# Antibody Fv variants against a SnoaL-like domain-containing protein

Target, a SnoaL-like domain-containing protein: MNLSQKQIAVRFLELAAAGEVDEAYSNYTAPNFKHHNPYYAGDTTSLREGMRESAIETPNKVFDVQHVIEEGDLVAVHSKLEMQMNGLTTLAVVHICRFEKGKIAEFWDIGQVQPDPLVNESGMF

Starting Fv, numbered sequentially along each chain: VH: QITLKESGPTLVKPTQTLTLTCTFSGFPLSLSHLQVSWIRQPPGKALEWLASIFGPDLNVNNPSLKSRLTVTKDTSKNQVVLTMTNMDPVDTATYYCARIKILFWFIVGFYIWGQGTLVTVSS VL: DIQMTQSPSSLSTSVGDRVTITCRASQDIGKGLAWYQQKPGKAPKLLIYAANLLYSGVASRFSGSGSGTDFTFTISSLQPEDVATYFCQQTFSFPYTFGQGTKLEIK

This is the structural model for those sequences.
Amino acid sequence: MNLSQKQIAVRFLELAAAGEVDEAYSNYTAPNFKHHNPYYAGDTTSLREGMRESAIETPNKVFDVQHVIEEGDLVAVHSKLEMQMNGLTTLAVVHICRFEKGKIAEFWDIGQVQPDPLVNESGMF
Amino acid sequence: QITLKESGPTLVKPTQTLTLTCTFSGFPLSLSHLQVSWIRQPPGKALEWLASIFGPDLNVNNPSLKSRLTVTKDTSKNQVVLTMTNMDPVDTATYYCARIKILFWFIVGFYIWGQGTLVTVSS
Amino acid sequence: DIQMTQSPSSLSTSVGDRVTITCRASQDIGKGLAWYQQKPGKAPKLLIYAANLLYSGVASRFSGSGSGTDFTFTISSLQPEDVATYFCQQTFSFPYTFGQGTKLEIK
Repeated sequence: MNLSQKQIAVRFLELAAAGEVDEAYSNYTAPNFKHHNPYYAGDTTSLREGMRESAIETPNKVFDVQHVIEEGDLVAVHSKLEMQMNGLTTLAVVHICRFEKGKIAEFWDIGQVQPDPLVNESGMF
Repeated sequence: QITLKESGPTLVKPTQTLTLTCTFSGFPLSLSHLQVSWIRQPPGKALEWLASIFGPDLNVNNPSLKSRLTVTKDTSKNQVVLTMTNMDPVDTATYYCARIKILFWFIVGFYIWGQGTLVTVSS
Repeated sequence: DIQMTQSPSSLSTSVGDRVTITCRASQDIGKGLAWYQQKPGKAPKLLIYAANLLYSGVASRFSGSGSGTDFTFTISSLQPEDVATYFCQQTFSFPYTFGQGTKLEIK
């Protein structure tokens, strides 16, 4: 069964958040995978290694997809991420995946920590 | 547990080159992604960030020290090496290596530090 | 470079007192600020990150607040083991820069 681009993007992120980082990258990324996170080197391995370290250092993440938007070869995934650091830390995250031949070839990630107090009564979700 | 330990000379003369080694241990991760920084603290003064290495080829150096700094990685020895040229008495400080924690979208901070090594620069 | 200015440079107070230390950035750094504790002869210890988030294993009497240029670090009830130098660090941009520190002593 062939997964859609939306399904691949969500599957990749769910695996990575669950700590199955090597499975996520091996199954769903293109050989020339490129990312745009400003805190990791732009080579093909640095973000993958960072995700692996995060899975070890902060296990038990809860990754809850909110919206998935697709246009052409781009998929944007808006998600709620919960982590246990010193108490519950909640983040709104957006991942943008550009596809080539059914694989994620280019990747952007953007995150915002939910503040306390939360001034906006509508919340972040 | 990841630990870091600085080693190198404790006394250098003005104009000499300082070489300090940070030895990483306690976790079987590849050093290709290890984010290590060098930070110094002159006696009684503020900490000063010197440089960071974010992978095999990416260095960011404090521009106030420009070309005096080189940070390299020796993966066979789990080591990160700082080289600082043209030492001067004002460079007398405790030198730390530290690992920064990053949560993808923001920097948390230096959560693991070596014990530090005092380097005195005098004739 | 972003300058970080701490106030006061030293502080002497009693066990049980509330302690407040401030840090001012020379430009808007959002919430890109960390607080550290350093005891004599020891490496710094991370206490607060992202201006107000308590790092893992850190006692709840420590807290931080602020955003933009003005930040506050608070110890709600000073304990004997809190004698140390405290300093802020901006994590917004290279070069990372640190406040000069506040030496905290007990009367």

All structures and effects were predicted by computation, and none was measured in a laboratory.

## Round 1: heavy-chain L29->S, L31->I and K101->L

Heavy-chain L29->S, L31->I and K101->L were made together. L29 and L31 had no stable target contacts, and K101 only grazed target E57 and T58. For this binder, the combination was predicted to help binding, and it became the baseline, the design on which further mutations were made.

Heavy-chain L101 packed against target E53 and E57, while S29 and I31 made no stable contacts. Among other shifts, heavy-chain I102 gained a backbone hydrogen bond to target Y40, and heavy-chain Y111 lost its hydrogen bond to target E57. Leucine may suit the aliphatic stems of the two helical glutamates, but no mutation could be credited alone.

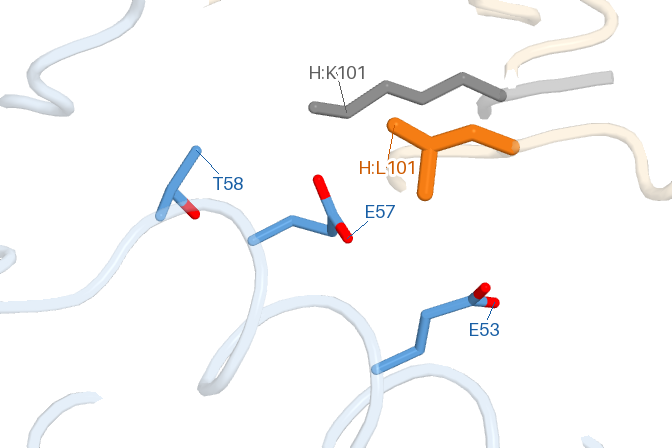
Heavy-chain K101->L, with the old side chain in gray, the new one in orange, and target E53, E57 and T58 in blue. Throughout, dashed lines are the polar contacts of just the one model drawn; the discussion ignores those that don't recur across predictions.

## Round 2: light-chain Y55->I

Light-chain Y55, in CDR-L2, made a hydrogen bond to target E57 and a backbone hydrogen bond to target N86. With Y55->I included, the binder was expected to fall far short of the baseline. The complex could not be modelled reliably. Isoleucine lacks the tyrosine hydroxyl, so loss of the E57 bond was a plausible cause.

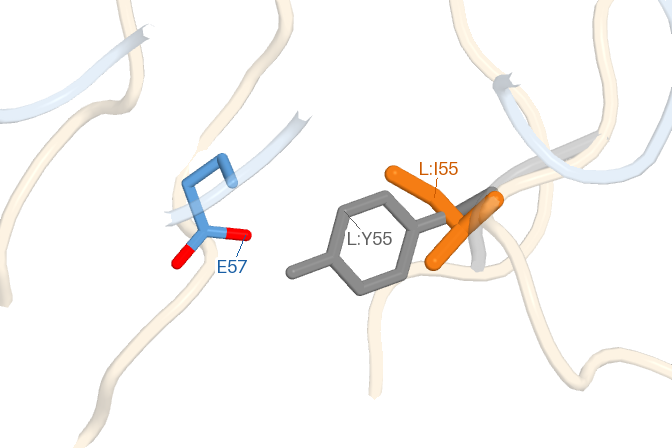
Light-chain Y55->I, overlaid on the earlier design's pose, with target E57.

## Round 3: heavy-chain I31->K

Heavy-chain I31->K altered a CDR-H1 residue with no persistent target contact. There was reason to expect much weaker binding, and I31 was retained. No dependable binding mode emerged, so contacts could not explain the result. A hydrophobic residue here may support the shape of the loop.

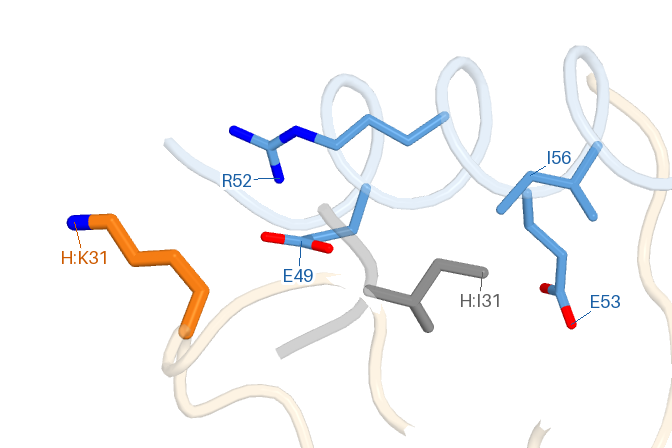
Heavy-chain I31->K, overlaid on the earlier design's pose, with target E49, R52, E53 and I56.

## Round 4: heavy-chain I31->N, S32->Y and W105->I

This round combined heavy-chain I31->N, S32->Y and W105->I. I31 had no stable contact, S32 brushed target E49, and W105 lay against target L81, L91, V93, I110 and G111. Compared with the baseline, the set was predicted to reduce affinity sharply and was dropped.

The binder could not be placed with confidence. Isoleucine probably covered the largely hydrophobic strand surface less well than tryptophan, although either CDR-H1 mutation could also have contributed.

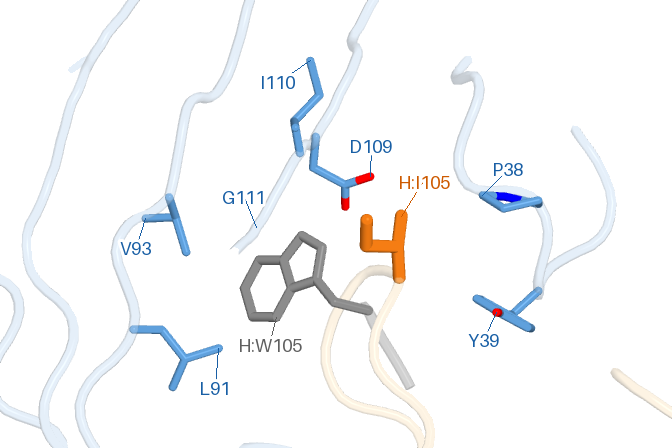
Heavy-chain W105->I with target residues including L91, V93, I110 and G111.

## Round 5: heavy-chain L103->I

Heavy-chain L103, in CDR-H3, contacted target S54 and M85. Owing to L103->I, the modelled complex weakened, and leucine stayed.

The isoleucine touched target M83 and M85. Heavy-chain F104 lost its packing with target Y40 and L47, as did heavy-chain P56 with target D43. Branching closer to the backbone may have displaced the neighbouring phenylalanine.

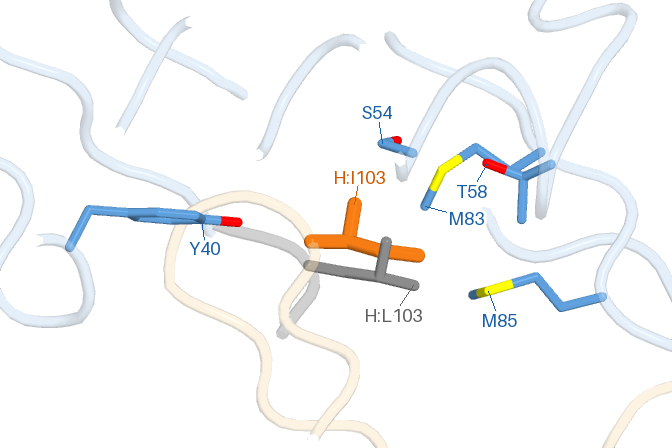
Heavy-chain L103->I with target Y40, S54, T58, M83 and M85.

## Round 6: light-chain K31->Y

Light-chain K31, in CDR-L1, had no consistent contact with the target. In this binder, K31->Y was predicted to help binding, and it joined the baseline.

The tyrosine made no stable contact either. Heavy-chain H33 gained a hydrogen bond to target D43, and heavy-chain L103 lost its packing with target M85. The benefit was presumably indirect.

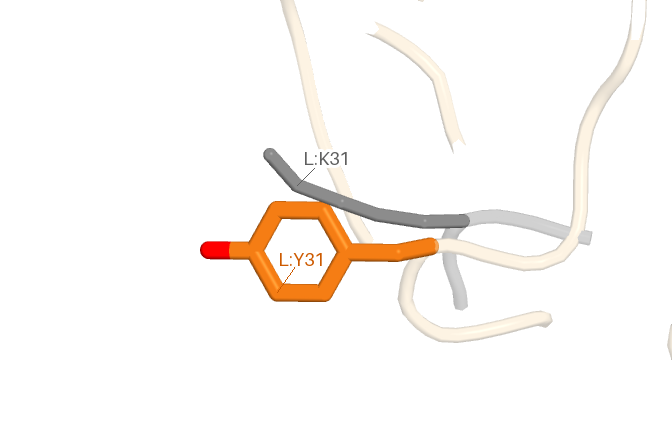
Light-chain K31->Y, with no target residue near enough to be drawn.

## Round 7: light-chain L54->Y

Light-chain L54, in CDR-L2, rested against the target loop residue N86. As long as it carried L54->Y, the binder was expected to underperform the baseline by a wide margin, so leucine was kept. The tyrosine still packed against N86, leaving the decline unexplained by contacts.

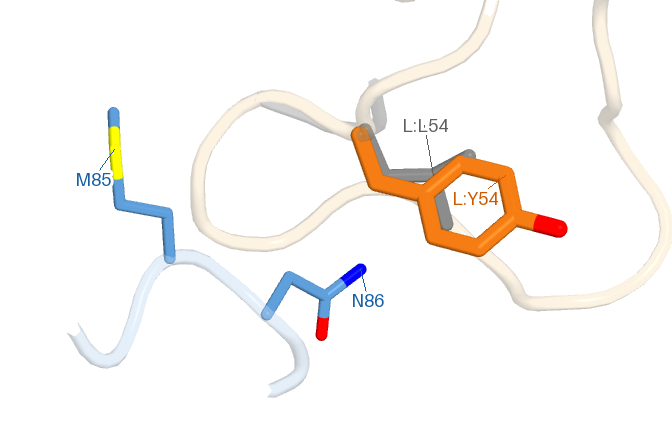
Light-chain L54->Y with target M85 and N86.

## Round 8: light-chain L54->F

Light-chain L54->F replaced the same leucine beside target N86. The prediction gave reason to expect far weaker binding, and the baseline stood.

The phenylalanine only skimmed N86. Heavy-chain H33 lost its bond to target D43 and heavy-chain L101 its packing with target E53, although heavy-chain L103 and Y111 regained contacts with target M85 and E57, respectively. Together, the two substitutions suggested that an aromatic ring fitted this position poorly.

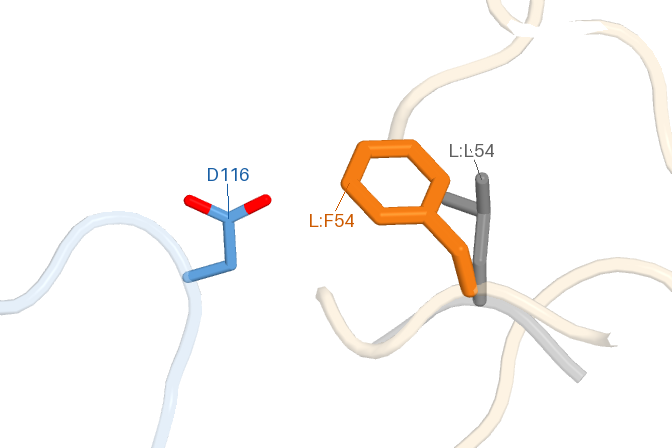
Light-chain L54->F, with the earlier binder overlaid on the new pose and target D116 drawn.

## Round 9: heavy-chain I102->W

Heavy-chain I102, in CDR-H3, packed against target Y39 and Y40 and formed a backbone hydrogen bond to Y40. Relative to the baseline, I102->W was predicted to reduce affinity greatly and was discarded. No reliable arrangement of the complex was found. The indole may have been too bulky to let the backbone approach this target loop.

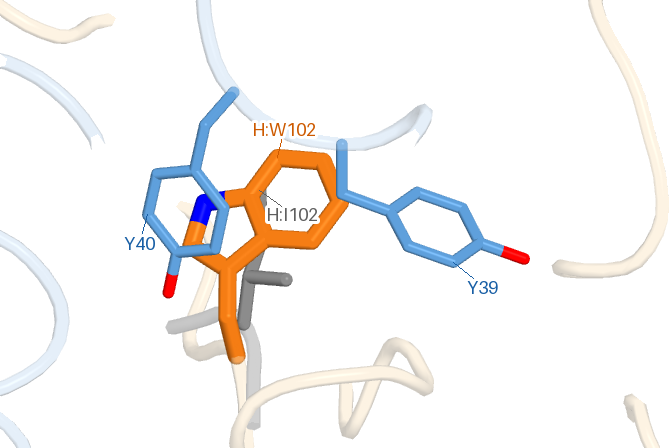
Heavy-chain I102->W with target Y39 and Y40.

## Round 10: heavy-chain S29->D, F54->E and F104->Y

Heavy-chain S29->D, F54->E and F104->Y were introduced together. S29 lightly touched target E49, and F54 grazed target Y39 and A41. F104 nestled among target Y40, L47, G50, M51 and S54, with backbone hydrogen bonds to N37 and Y40. Owing to these mutations, the predicted complex weakened greatly, and none was kept.

Heavy-chain D29 formed a salt bridge with target R52 but sat near the like-charged E49. Heavy-chain E54 packed against target Y40 and hydrogen-bonded to S46 and the A41 backbone. Heavy-chain Y104 lacked the earlier contacts with target Y40 and G50. Charge repulsion or a poorly accommodated hydroxyl may have outweighed the new bonds, but the effects could not be separated.

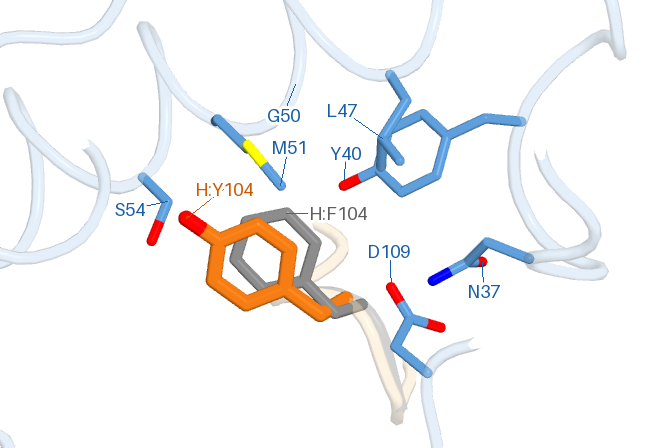
Heavy-chain F104->Y with target N37, Y40, L47, G50, M51, S54 and D109.

## Round 11: heavy-chain F106->Y, light-chain Y49->R and L54->F

Heavy-chain F106->Y accompanied light-chain Y49->R and L54->F. F106 contacted target M83 and V113, the framework residue Y49 met target M85, and L54 met target N86. For this binder, the set was predicted to hinder binding severely and was not adopted.

The model gave no trustworthy placement. L54->F had been strongly unfavourable alone and may have been sufficient, so the effect of the other two mutations remained unknown.

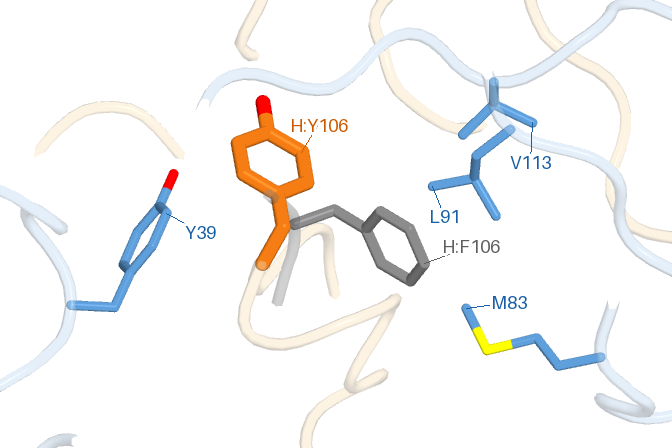
Heavy-chain F106->Y with target Y39, M83, L91 and V113.

## Round 12: heavy-chain L103->I

Heavy-chain L103->I was repeated on the baseline containing light-chain Y31, where the leucine packed only against target S54. With this mutation included, the binder was expected to underperform the baseline, which remained unchanged.

The isoleucine contacted target T58 and M83. Despite new packing elsewhere, three heavy-chain interactions disappeared: H33 with target D43, L101 with target E53, and the F104 backbone bond to target Y40. Position 103 again appeared to influence how its neighbours sat.

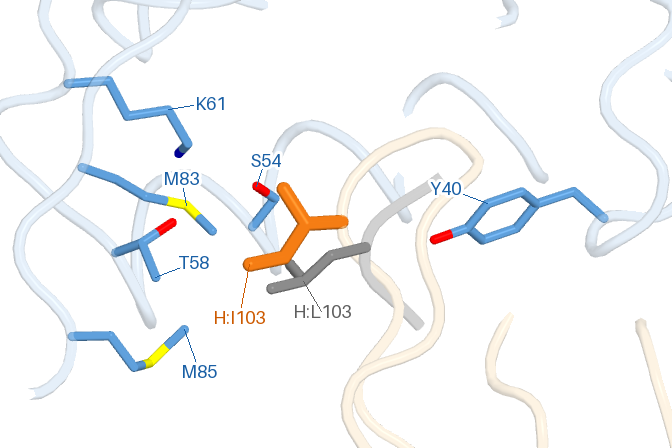
Heavy-chain L103->I with target Y40, S54, T58, K61, M83 and M85.

## Round 13: heavy-chain L103->H

Heavy-chain L103->H put a polar ring in place of the leucine against target S54. There was reason to expect weaker binding, and the mutation was set aside.

The histidine packed against target M85 instead, and the same three interactions were lost as in round 12. Since isoleucine had also fallen short, leucine's shape probably mattered beyond its hydrophobicity.

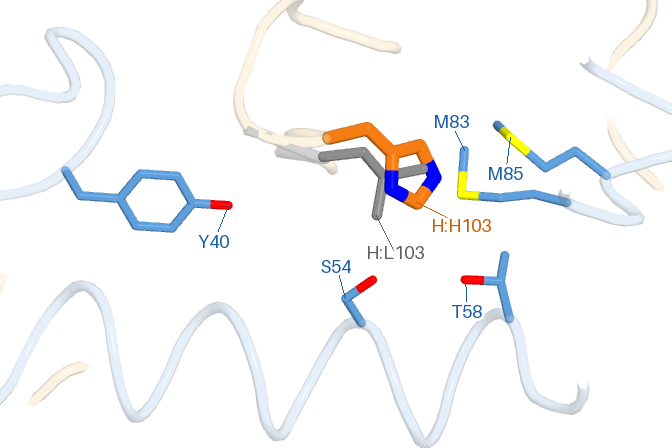
Heavy-chain L103->H with target Y40, S54, T58, M83 and M85.

## Round 14: heavy-chain G55->R

Heavy-chain G55, in CDR-H2, made only glancing contact with target A41, D43 and S46. Compared with the baseline, G55->R was predicted to enhance affinity greatly and was carried forward.

The arginine formed a salt bridge with target D43, and contacts elsewhere were unchanged. Its long, positive side chain probably supplied a charge partner that glycine could not offer.

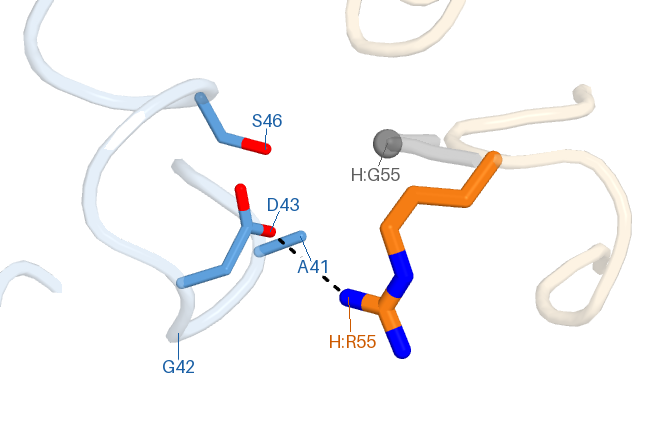
Heavy-chain G55->R with target A41, G42, D43 and S46.

## Round 15: heavy-chain F106->E

Heavy-chain F106, in CDR-H3, lay against target V113. As a result of F106->E, the computed complex weakened substantially, and phenylalanine was retained. The glutamate made only marginal contact with target Y39 and V113, and its charge was probably ill suited to this hydrophobic patch.

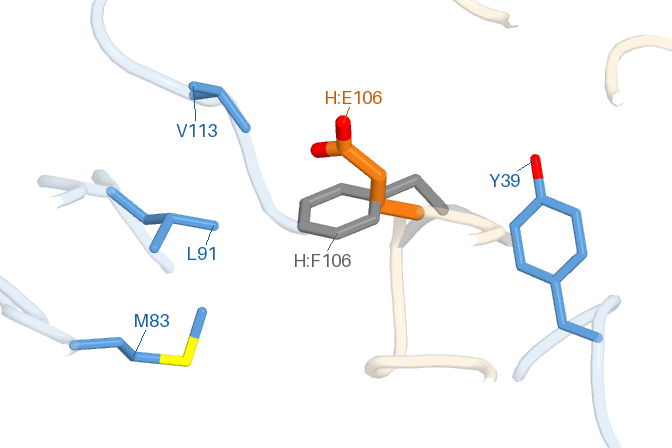
Heavy-chain F106->E with target Y39, M83, L91 and V113.

## Round 16: heavy-chain W105->E

Heavy-chain W105 covered the target strand residues L81, L91, V93, I110 and G111. For this binder, W105->E was predicted to hinder binding strongly and was rejected.

The glutamate hydrogen-bonded to the backbone of target I110 and G111, but it gave up L81, L91 and V93 and lay near the negative D109. Heavy-chain F104 also lost its backbone bond to target Y40. The new bonds apparently could not offset repulsion and lost hydrophobic packing.

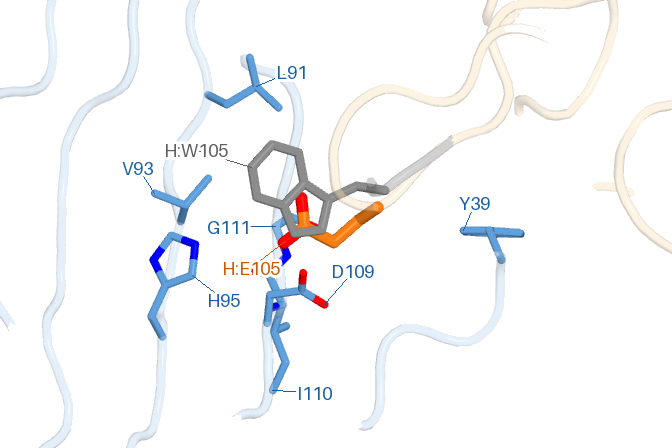
Heavy-chain W105->E with target residues including L91, V93, D109, I110 and G111.

## Round 17: heavy-chain R55->L

Heavy-chain R55->L replaced the arginine paired with target D43. With leucine there, the binder was expected to trail the baseline, so arginine stayed. The leucine packed against target A41 and D43 but could form no salt bridge, suggesting that charge contributed more than contact alone.

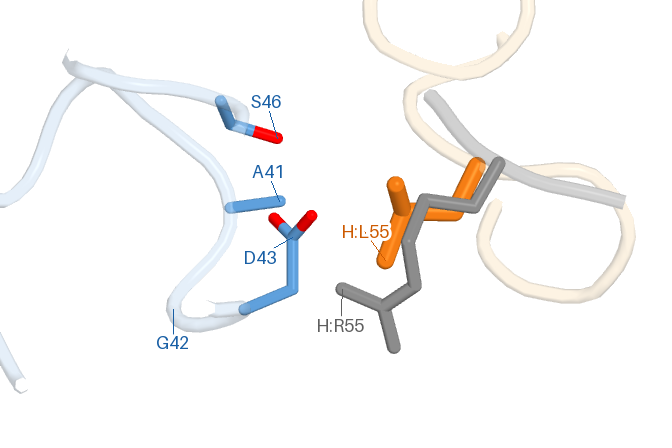
Heavy-chain R55->L with target A41, G42, D43 and S46.

## Final design

The best design was that of round 14, carrying heavy-chain L29->S, L31->I, G55->R and K101->L with light-chain K31->Y. Its interface was modelled confidently, and it was predicted to bind far better than the starting Fv.

Final sequence: VH: QITLKESGPTLVKPTQTLTLTCTFSGFPSSISHLQVSWIRQPPGKALEWLASIFRPDLNVNNPSLKSRLTVTKDTSKNQVVLTMTNMDPVDTATYYCARILILFWFIVGFYIWGQGTLVTVSS VL: DIQMTQSPSSLSTSVGDRVTITCRASQDIGYGLAWYQQKPGKAPKLLIYAANLLYSGVASRFSGSGSGTDFTFTISSLQPEDVATYFCQQTFSFPYTFGQGTKLEIK

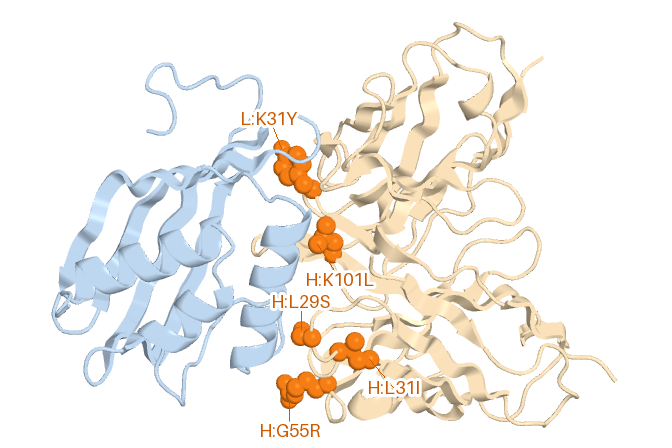
The final complex, with the target in pale blue, the binder in pale orange, and side chains that differ from the start as orange spheres.

## What the predictions favoured

The predictions favoured a hydrophobic CDR-H3 at the centre of the interface. Heavy-chain W105 and F106 laid aromatic rings on the target strands, while heavy-chain F104 packed against the helix bearing target L47 and M51. Heavy-chain I102 and F104 both made backbone bonds to target Y40, and between them leucine was preferred to isoleucine or histidine.

Around this core, acidic target residues were met by positive charges or hydrogen-bond donors: D43 by heavy-chain R55 and H33, E53 by heavy-chain R99 and Y111, and E57 by light-chain Y55. Single mutations directly supported R55 and Y55. Light-chain Y49 and L54 covered target M85 and N86. Tyrosine at light-chain position 31 and isoleucine at heavy-chain position 31 were each favoured over lysine despite lacking stable contacts.

The predictions argued against glutamate at heavy-chain positions 105 and 106, tryptophan at heavy-chain position 102, and aromatic rings at light-chain position 54. Added hydrogen bonds did not improve predicted binding when they came with lost core packing and an acidic side chain beside a target carboxylate.